Editing a nanobody against a deazaflavin-dependent oxidoreductase

The target was a nitroreductase family deazaflavin-dependent oxidoreductase from the Terrabacteria group.

Target sequence: MSVDDAVARALDIGPESSPVERTIDITTLGRRSGIPRRIEVWLHRVDGRWYLTGMPVHRDWYANLQANPRFVVHLKHGVTADLPATARPVDEPTRRRVITAVLDLQNQPEIAARVGGHQDLDEWLARSPLVEVVFDNRGEG

Starting nanobody, numbered sequentially along the chain: QVQLQESGGGLVQAGGSLRLSCAASGSLGDDYAMGWYRQAPGKQREFVAISERDDTDYAGSVKGRFTISRDNAKNTVYLQMNSLEPEDTAVYYCNVKTPFKQYWGQGTQVTVSA

Here is the predicted structure of the unmutated complex.
């Protein structure tokens, strides 16, 4: 299996994907320092596009991407690969659709227990970070 | 693990005031938010207020009447509830959010009589 095939498989996230399969790292540039910051997040895929989101609180990675949208996705489960990417803002209708889909997953009993219980849709719509992940030279159409 | 201890609930007449407190213990790290939710009988739990860093936010129904504040030295969040109305009657829950997980207190009953 080629590295490109393994990368494509790792990015093919769906409803059956486990929490481990969704887990990636990202490296963003610190908003104030310019220093690379590597952290762990979940990658989401909705309607064939990739997204980063999370709890409706401040996230340094979101602030960093607002200041500099270029970053790196690090695949670390099943394949090790560093994928240059660009964060794009998400319009309001797409935001509602994506966050609804993410919470349909996160409110399943096993996952809800892992994240501290039920996640409220109105709260996430109001305050959760959300960017689309556009992989450089892979998803350009 | 984080544990939350709420206090300050009770019975009050409409127009009155209460102050809720919630103390957090355990390992919080540096990047967390504290807030309050409430659940009235027969309703879903709803957001009330949150304090994160230098920012606060409130549900529209409580703006101007409730004030959230923090004492970071004590890892404690407060909710000052003024001009209470019967529709504020609910169990109030303290909530702490870290980047991956949230934590809930046991709840404290607030009852506002007409």
């Amino acid at each position: 299996m080629s590295v490109d095939d393994a990368v494509a498989r790792a990015l093919d996230i769906g409803p059956e994907s486990s929490p481990v399969e969704r887990t990636i790292d990202i490296t963003t540039l610190g908003r104030r320092s310019g220093i690379p910051r590597r952290i762990e997040v979940w990658l989401h895929r909705v309607d064939g596009r990739w997204y980063l989101t999370g709890m409706p609180v401040h996230r340094d990675w979101y602030a960093n991407l607002q200041a500099n949208p270029r970053f790196v996705v690090h695949l670390k489960h099943g394949v090790t690969a560093d994928l240059p990417a660009t964060a794009r803002p998400v319009d309001e209708p797409t935001r509602r659709r994506v966050i609804t889909a993410v919470l349909d997953l996160q409110n399943q009993p096993e996952i809800a227990a892992r994240v501290g219980g039920h996640q409220d849709l109105d709260e996430w719509l109001a305050r959760s970070p959300l960017v689309e992940v556009v992989f450089d030279n892979r998803g350009e159409g | 693990q984080v544990q939350l201890q709420e206090s300050g609930g009770g019975l009050v007449q409409a127009g009155g005031s209460l102050r809720l407190s919630c103390a957090a213990s355990g390992s919080l790290g540096d990047d967390y938010a504290m807030g309050w939710y409430r659940q009235a009988p027969g309703k879903q739990r709803e957001f009330v207020a949150i304090s994160e860093r230098d920012d606060t936010d409130y549900a529209g129904s409580v703006k101007g009447r409730f004030t959230i504040s923090r004492d970071n030295a004590k890892n404690t969040v407060y909710l000052q509830m003024n001009s209470l109305e019967p529709e504020d009657t609910a169990v109030y829950y303290c909530n702490v959010k870290t980047p991956f997980k949230q934590y809930w207190g046991q709840g404290t009953q607030v009852t506002v009589s007409a």

All structures and outcomes here were predicted by computer, and none has been tested experimentally.

1. F100W, in CDR3, was predicted to leave affinity about the same. The phenylalanine lay against target E40 and V41, and the larger tryptophan also reached W42. Binder K101 meanwhile lost touch with target G116. The extra aromatic surface brought no net benefit, and the starting sequence remained the working design.

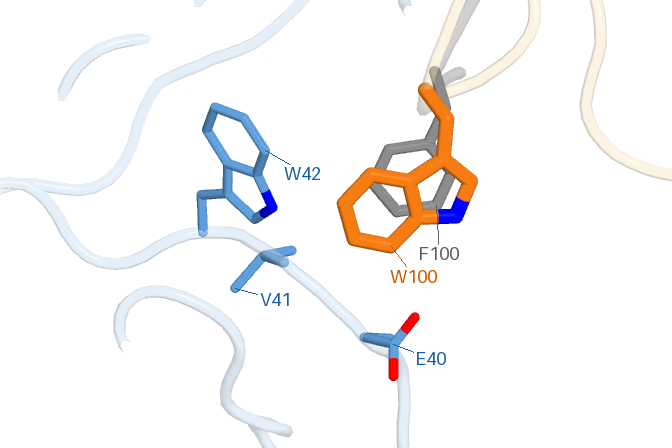
F100W beside target E40, V41 and W42, with the old side chain in gray, the new one in orange and target residues in blue. Throughout, dashed lines are the polar contacts of just the one model drawn; only those that persist from model to model count as bonds in the text.

2. The predicted effect of D31S, in CDR1, was neutral. The aspartate sat near target D60, a pairing of negative charges, whereas serine only grazed target R59. Any relief from repulsion apparently counted for little, so D31 stayed.

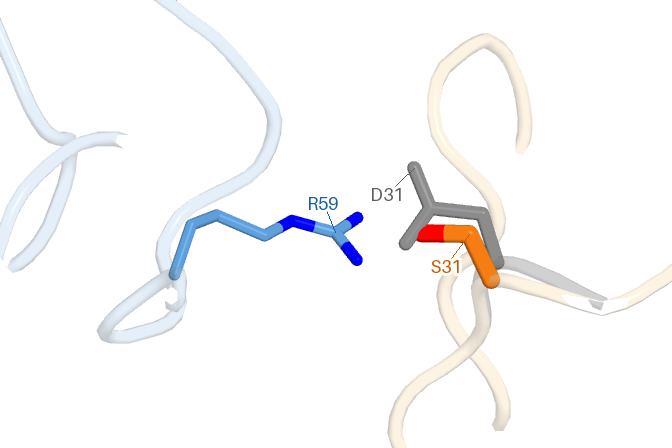
D31S near target R59, with the old binder laid onto the new pose.

3. D57W, in CDR2, was expected to enhance affinity greatly. The aspartate had hardly reached target R127, but tryptophan rested against it. A broad aromatic ring suits arginine, offering surface for its aliphatic stem and a possible cation-pi interaction with its charged tip. That probably outweighed the contacts lost between binder A33 and target V57, and between binder F100 and target E40 and V41. W57 entered the working design.

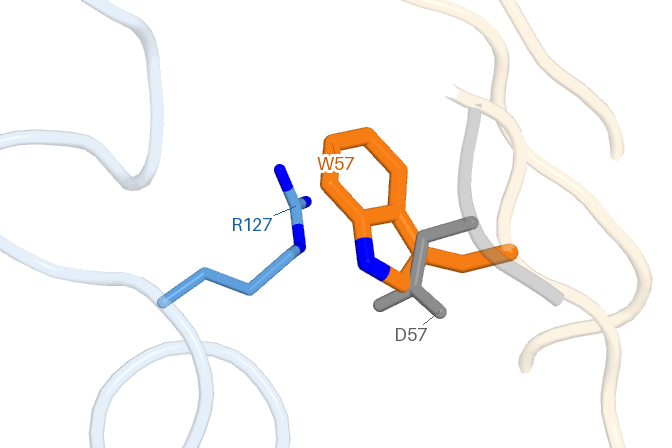
D57W with target R127.

4. Q102S, in CDR3, was predicted to destabilize the complex severely. Glutamine lay against target M55 and G116 and hydrogen-bonded to the backbone of G116 and H118. Serine kept the main-chain hydrogen bond with target V115 and some contact with G116, but lost the rest, presumably because it was too short. A new salt bridge from binder E52 to target R127 did not compensate, and Q102 was retained.

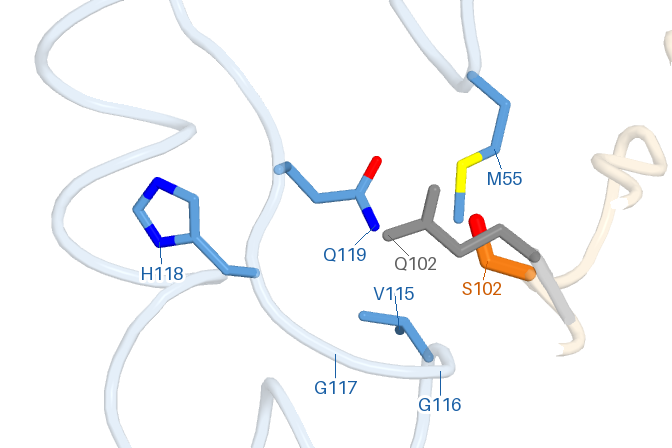
Q102S with target M55 and the loop from V115 to Q119.

5. P99N, also in CDR3, was computed to be unfavorable. Proline had rested on target V57, while asparagine hydrogen-bonded to target R59 and the backbone of E40. The pose shifted: the backbones of binder D31 and T98 bonded to R59 and binder F100 returned to E40, but binder K101 left target G116. The new polar contacts may not have repaid the cost of rearranging the interface. Proline stayed.

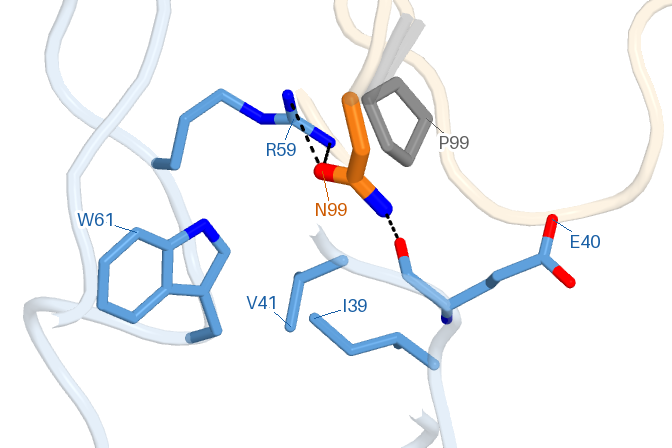
P99N among target I39, E40, V41, R59 and W61, with the old binder laid onto the new pose.

6. R53N, in CDR2, was expected neither to help nor to hurt. Arginine touched target H58 and hydrogen-bonded to it, whereas asparagine made no consistent contact with the target. This suggested that the arginine's interaction contributed little, although it remained in the working design.

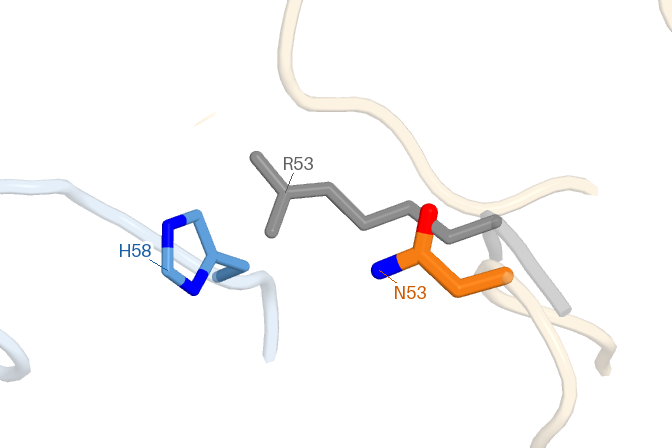
R53N beside target H58.

7. W57E was expected to reduce affinity. Glutamate still lay against target R127, but formed no salt bridge with it. Binder D31 and T98 gained polar contacts with target R59 and binder F100 touched target E40, while binder E52 lost its close fit against target H58. With both acidic residues faring worse than tryptophan at binder position 57, R127 seemed to favor a broad ring there over an opposite charge. W57 was kept.

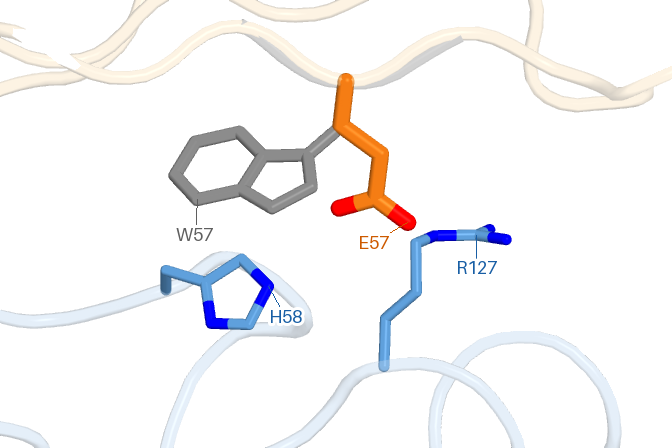
W57E with target H58 and R127, the old binder laid onto the new pose.

8. The predicted effect of E52D, in CDR2, was positive. Like glutamate, aspartate sat against target H58 and hydrogen-bonded to its backbone. It gave up contact with target V57, and binder K101 moved off target G116, so the contacts alone did not explain the gain. Possibly the shorter, less flexible side chain made the same bond at a lower entropic cost. D52 was carried forward.

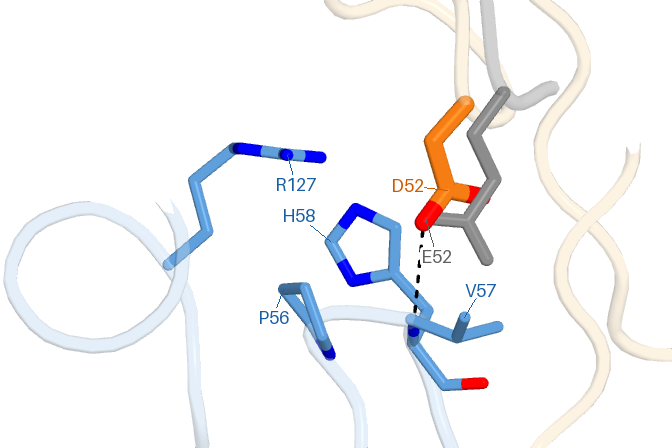
E52D with target P56, V57, H58 and R127.

9. T98Y, in CDR3, was expected to hurt. Tyrosine, like threonine, only skimmed target M55 and V57. Binder K97 gained contact with V57, but binder D31 drew away from target H58 and D60, and binder Q102 lost its hydrogen bond to the backbone of target H118. The bulky ring may have disturbed its neighbors without finding a surface of its own, and it was dropped.

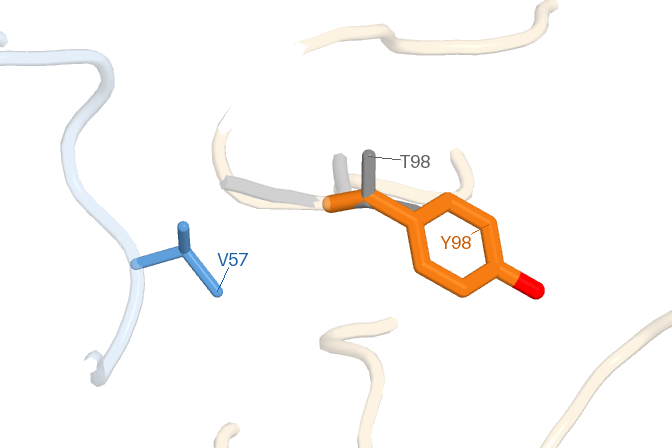
T98Y near target V57.

10. For D55T, in CDR2, the predicted effect was negligible. The aspartate's hydrogen bond to target H58 disappeared, and threonine found no lasting partner. As with binder R53, this bond to the histidine looked dispensable. The working design was unchanged.

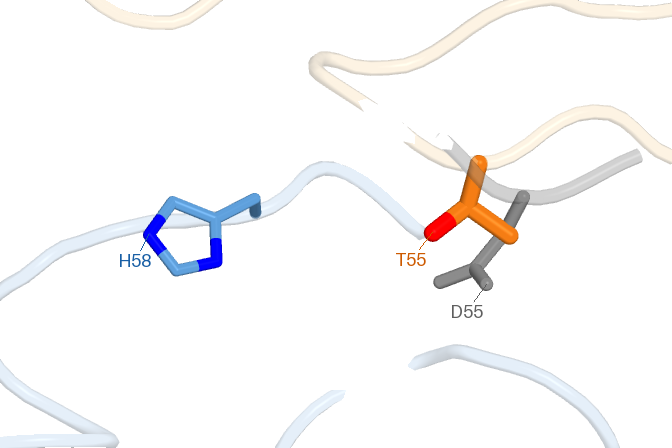
D55T beside target H58.

11. D52L was computed to be strongly unfavorable. Leucine leaned on target V57 in place of H58, and its side chain could not hydrogen-bond to the H58 backbone. Binder D31 and R53 also came away from H58, and binder P99 from V57. New contacts from binder A33, F47 and T98 to target V57, R127 and R59, respectively, did not make up for this. A polar anchor at position 52 appeared to hold this region together, so D52 stayed.

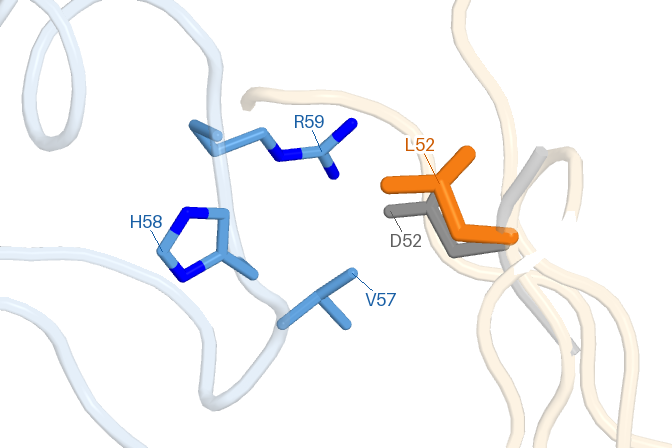
D52L with target V57, H58 and R59, the old binder laid onto the new pose.

12. D31E and Y32N, made together in CDR1, were predicted to stabilize the complex. D31 had touched target H58, whereas the longer glutamate lay along target R59, formed a salt bridge with it and hydrogen-bonded to the backbone of D60, though it remained near that residue's negative charge. Binder position 32 only brushed target V57 before and after. Elsewhere, binder K97 gained target M55 and binder P99 lost V57. The salt bridge was a plausible source of the gain, but neither edit was tried alone. Both joined the working design.

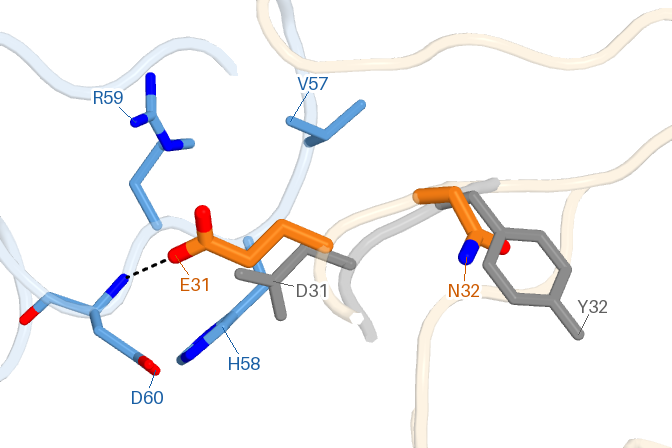
D31E and Y32N with target V57, H58, R59 and D60.

13. The predicted effect of D52S was negative. Serine preserved the hydrogen bond to the backbone of target H58 but no longer fitted snugly against that residue. Binder I50 lost target R127 and binder K97 lost target M55, while binder A33 gained target V57. The hydrogen bond alone thus seemed insufficient, with aspartate's shape or charge also mattering. D52 was retained.

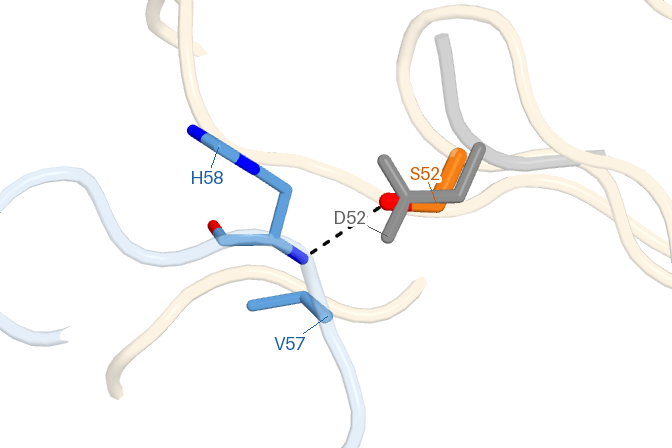
D52S with target V57 and H58.

14. A33I, in CDR1, was expected to reduce affinity. Alanine was only just within reach of target P56 and V57, and isoleucine made firm contact with V57. However, binder R53 lost a salt bridge to target D60. The branched side chain may have crowded this target loop, offsetting any hydrophobic gain, and alanine stayed.

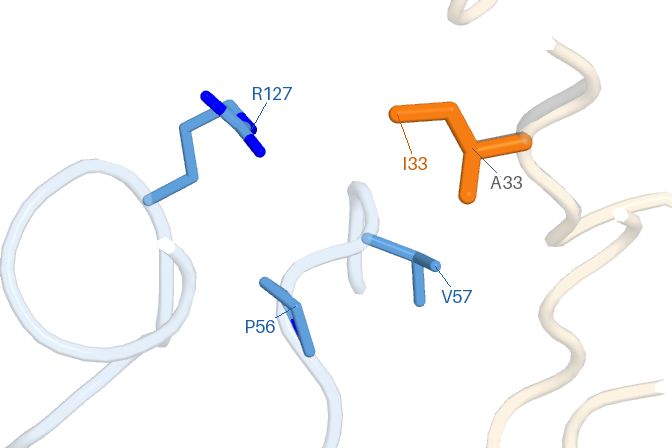
A33I with target P56, V57 and R127.

15. I50L in CDR2 and F100L in CDR3 were together computed to make little difference. Leucine at position 50 rested against target R127 as isoleucine had. F100 was by now only glancing off target E40, M55 and V115, and leucine there merely grazed V115. A conservative swap paired with a peripheral one fitted the flat result, and neither was kept.

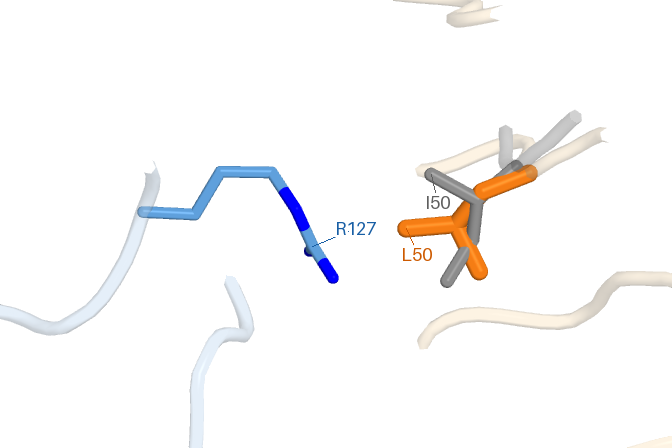
I50L beside target R127.

16. K97W, in CDR3, was expected to leave affinity essentially unchanged. Lysine touched target M55 and P56 and formed a salt bridge with E123. Tryptophan gave up that bridge but spread across target M55, P56, V57, Q119, E123 and W124, and binder F47 also reached E123. Binder Q102 traded its contacts with target G116 and H118 for a hydrogen bond to Q119. Gains and losses probably canceled, and K97 remained.

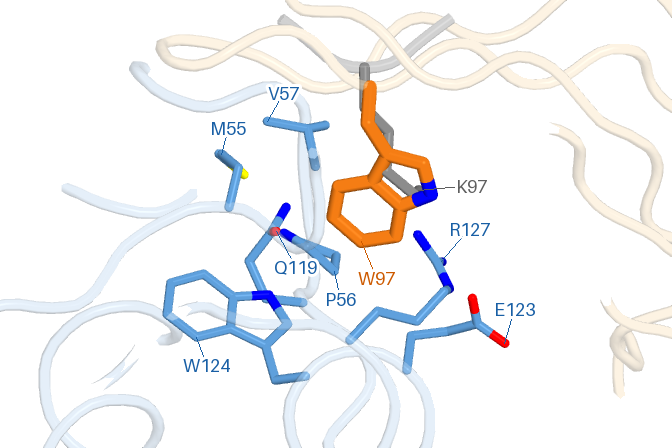
K97W among target M55, P56, V57, Q119, E123, W124 and R127.

17. E31V in CDR1, combined with I50V in CDR2, was predicted to destabilize the complex. Valine at position 31 lost the salt bridge to target R59 and the hydrogen bond to the D60 backbone, making only faint contact with target V57 and H58. V50 still met target R127, while binder K97 and P99 lost target M55 and R59, respectively. Losing the glutamate was the likelier cause, though the edits were not separated. Both were discarded.

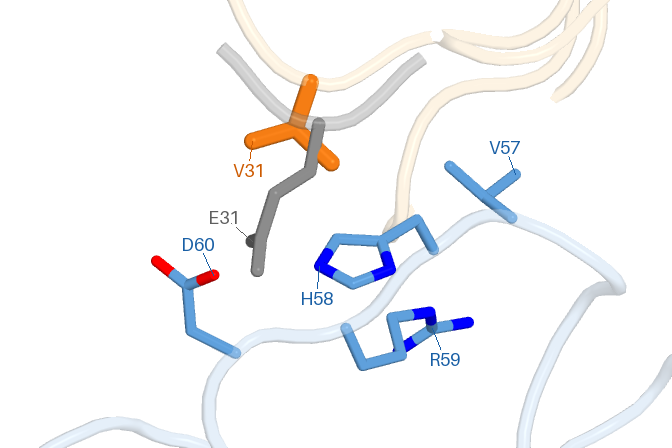
E31V with target V57, H58, R59 and D60.

18. P99A was predicted to have no appreciable effect. Alanine sat against target R59 just as proline did. Given the earlier result with asparagine, a small nonpolar side chain seemed to matter more here than the proline ring itself. The working design kept P99.

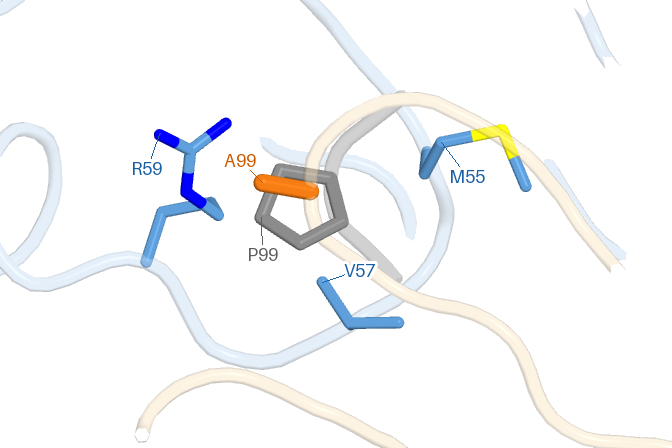
P99A with target M55, V57 and R59.

The best design overall carried D31E, Y32N, E52D and D57W. It was predicted to bind far better than the starting nanobody, and its interface was modelled with confidence.

Final sequence: QVQLQESGGGLVQAGGSLRLSCAASGSLGDENAMGWYRQAPGKQREFVAISDRDDTWYAGSVKGRFTISRDNAKNTVYLQMNSLEPEDTAVYYCNVKTPFKQYWGQGTQVTVSA

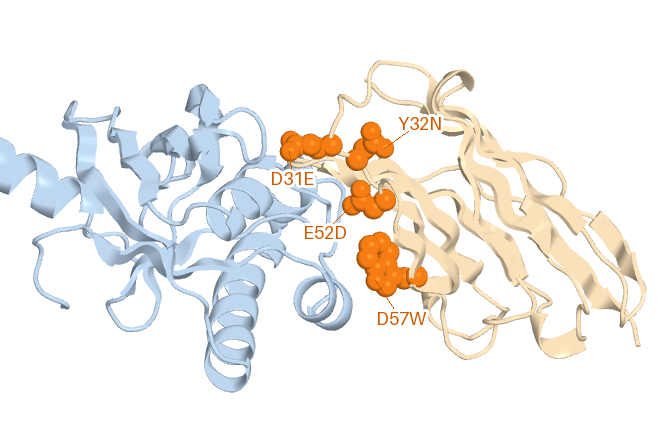
The whole final complex, with the target in pale blue, the binder in pale orange and the side chains that differ from the start as orange spheres.

The predictions favored a large aromatic side chain at binder position 57 against target R127, with an aliphatic residue at position 50 touching the same arginine. They also favored polar side chains of the right length to reach the backbone of the target's loops: aspartate at 52 for H58, and glutamine at 102 for G116 and H118. Glutamate at 31 suited target R59 and the D60 backbone, although its predicted benefit was seen only together with N32.

Target E123 was met by binder Y37, which was never varied, and by K97, where tryptophan did about as well. Binder positions 53, 55 and 100 tolerated the replacements tried, and 99 accepted proline or alanine. The predictions argued against an acid at 57, leucine or serine at 52, serine at 102, asparagine at 99, and added bulk at 33 or 98. Extra contacts were not enough by themselves, particularly when they came at the expense of the hydrogen bonds to the target's loop backbones.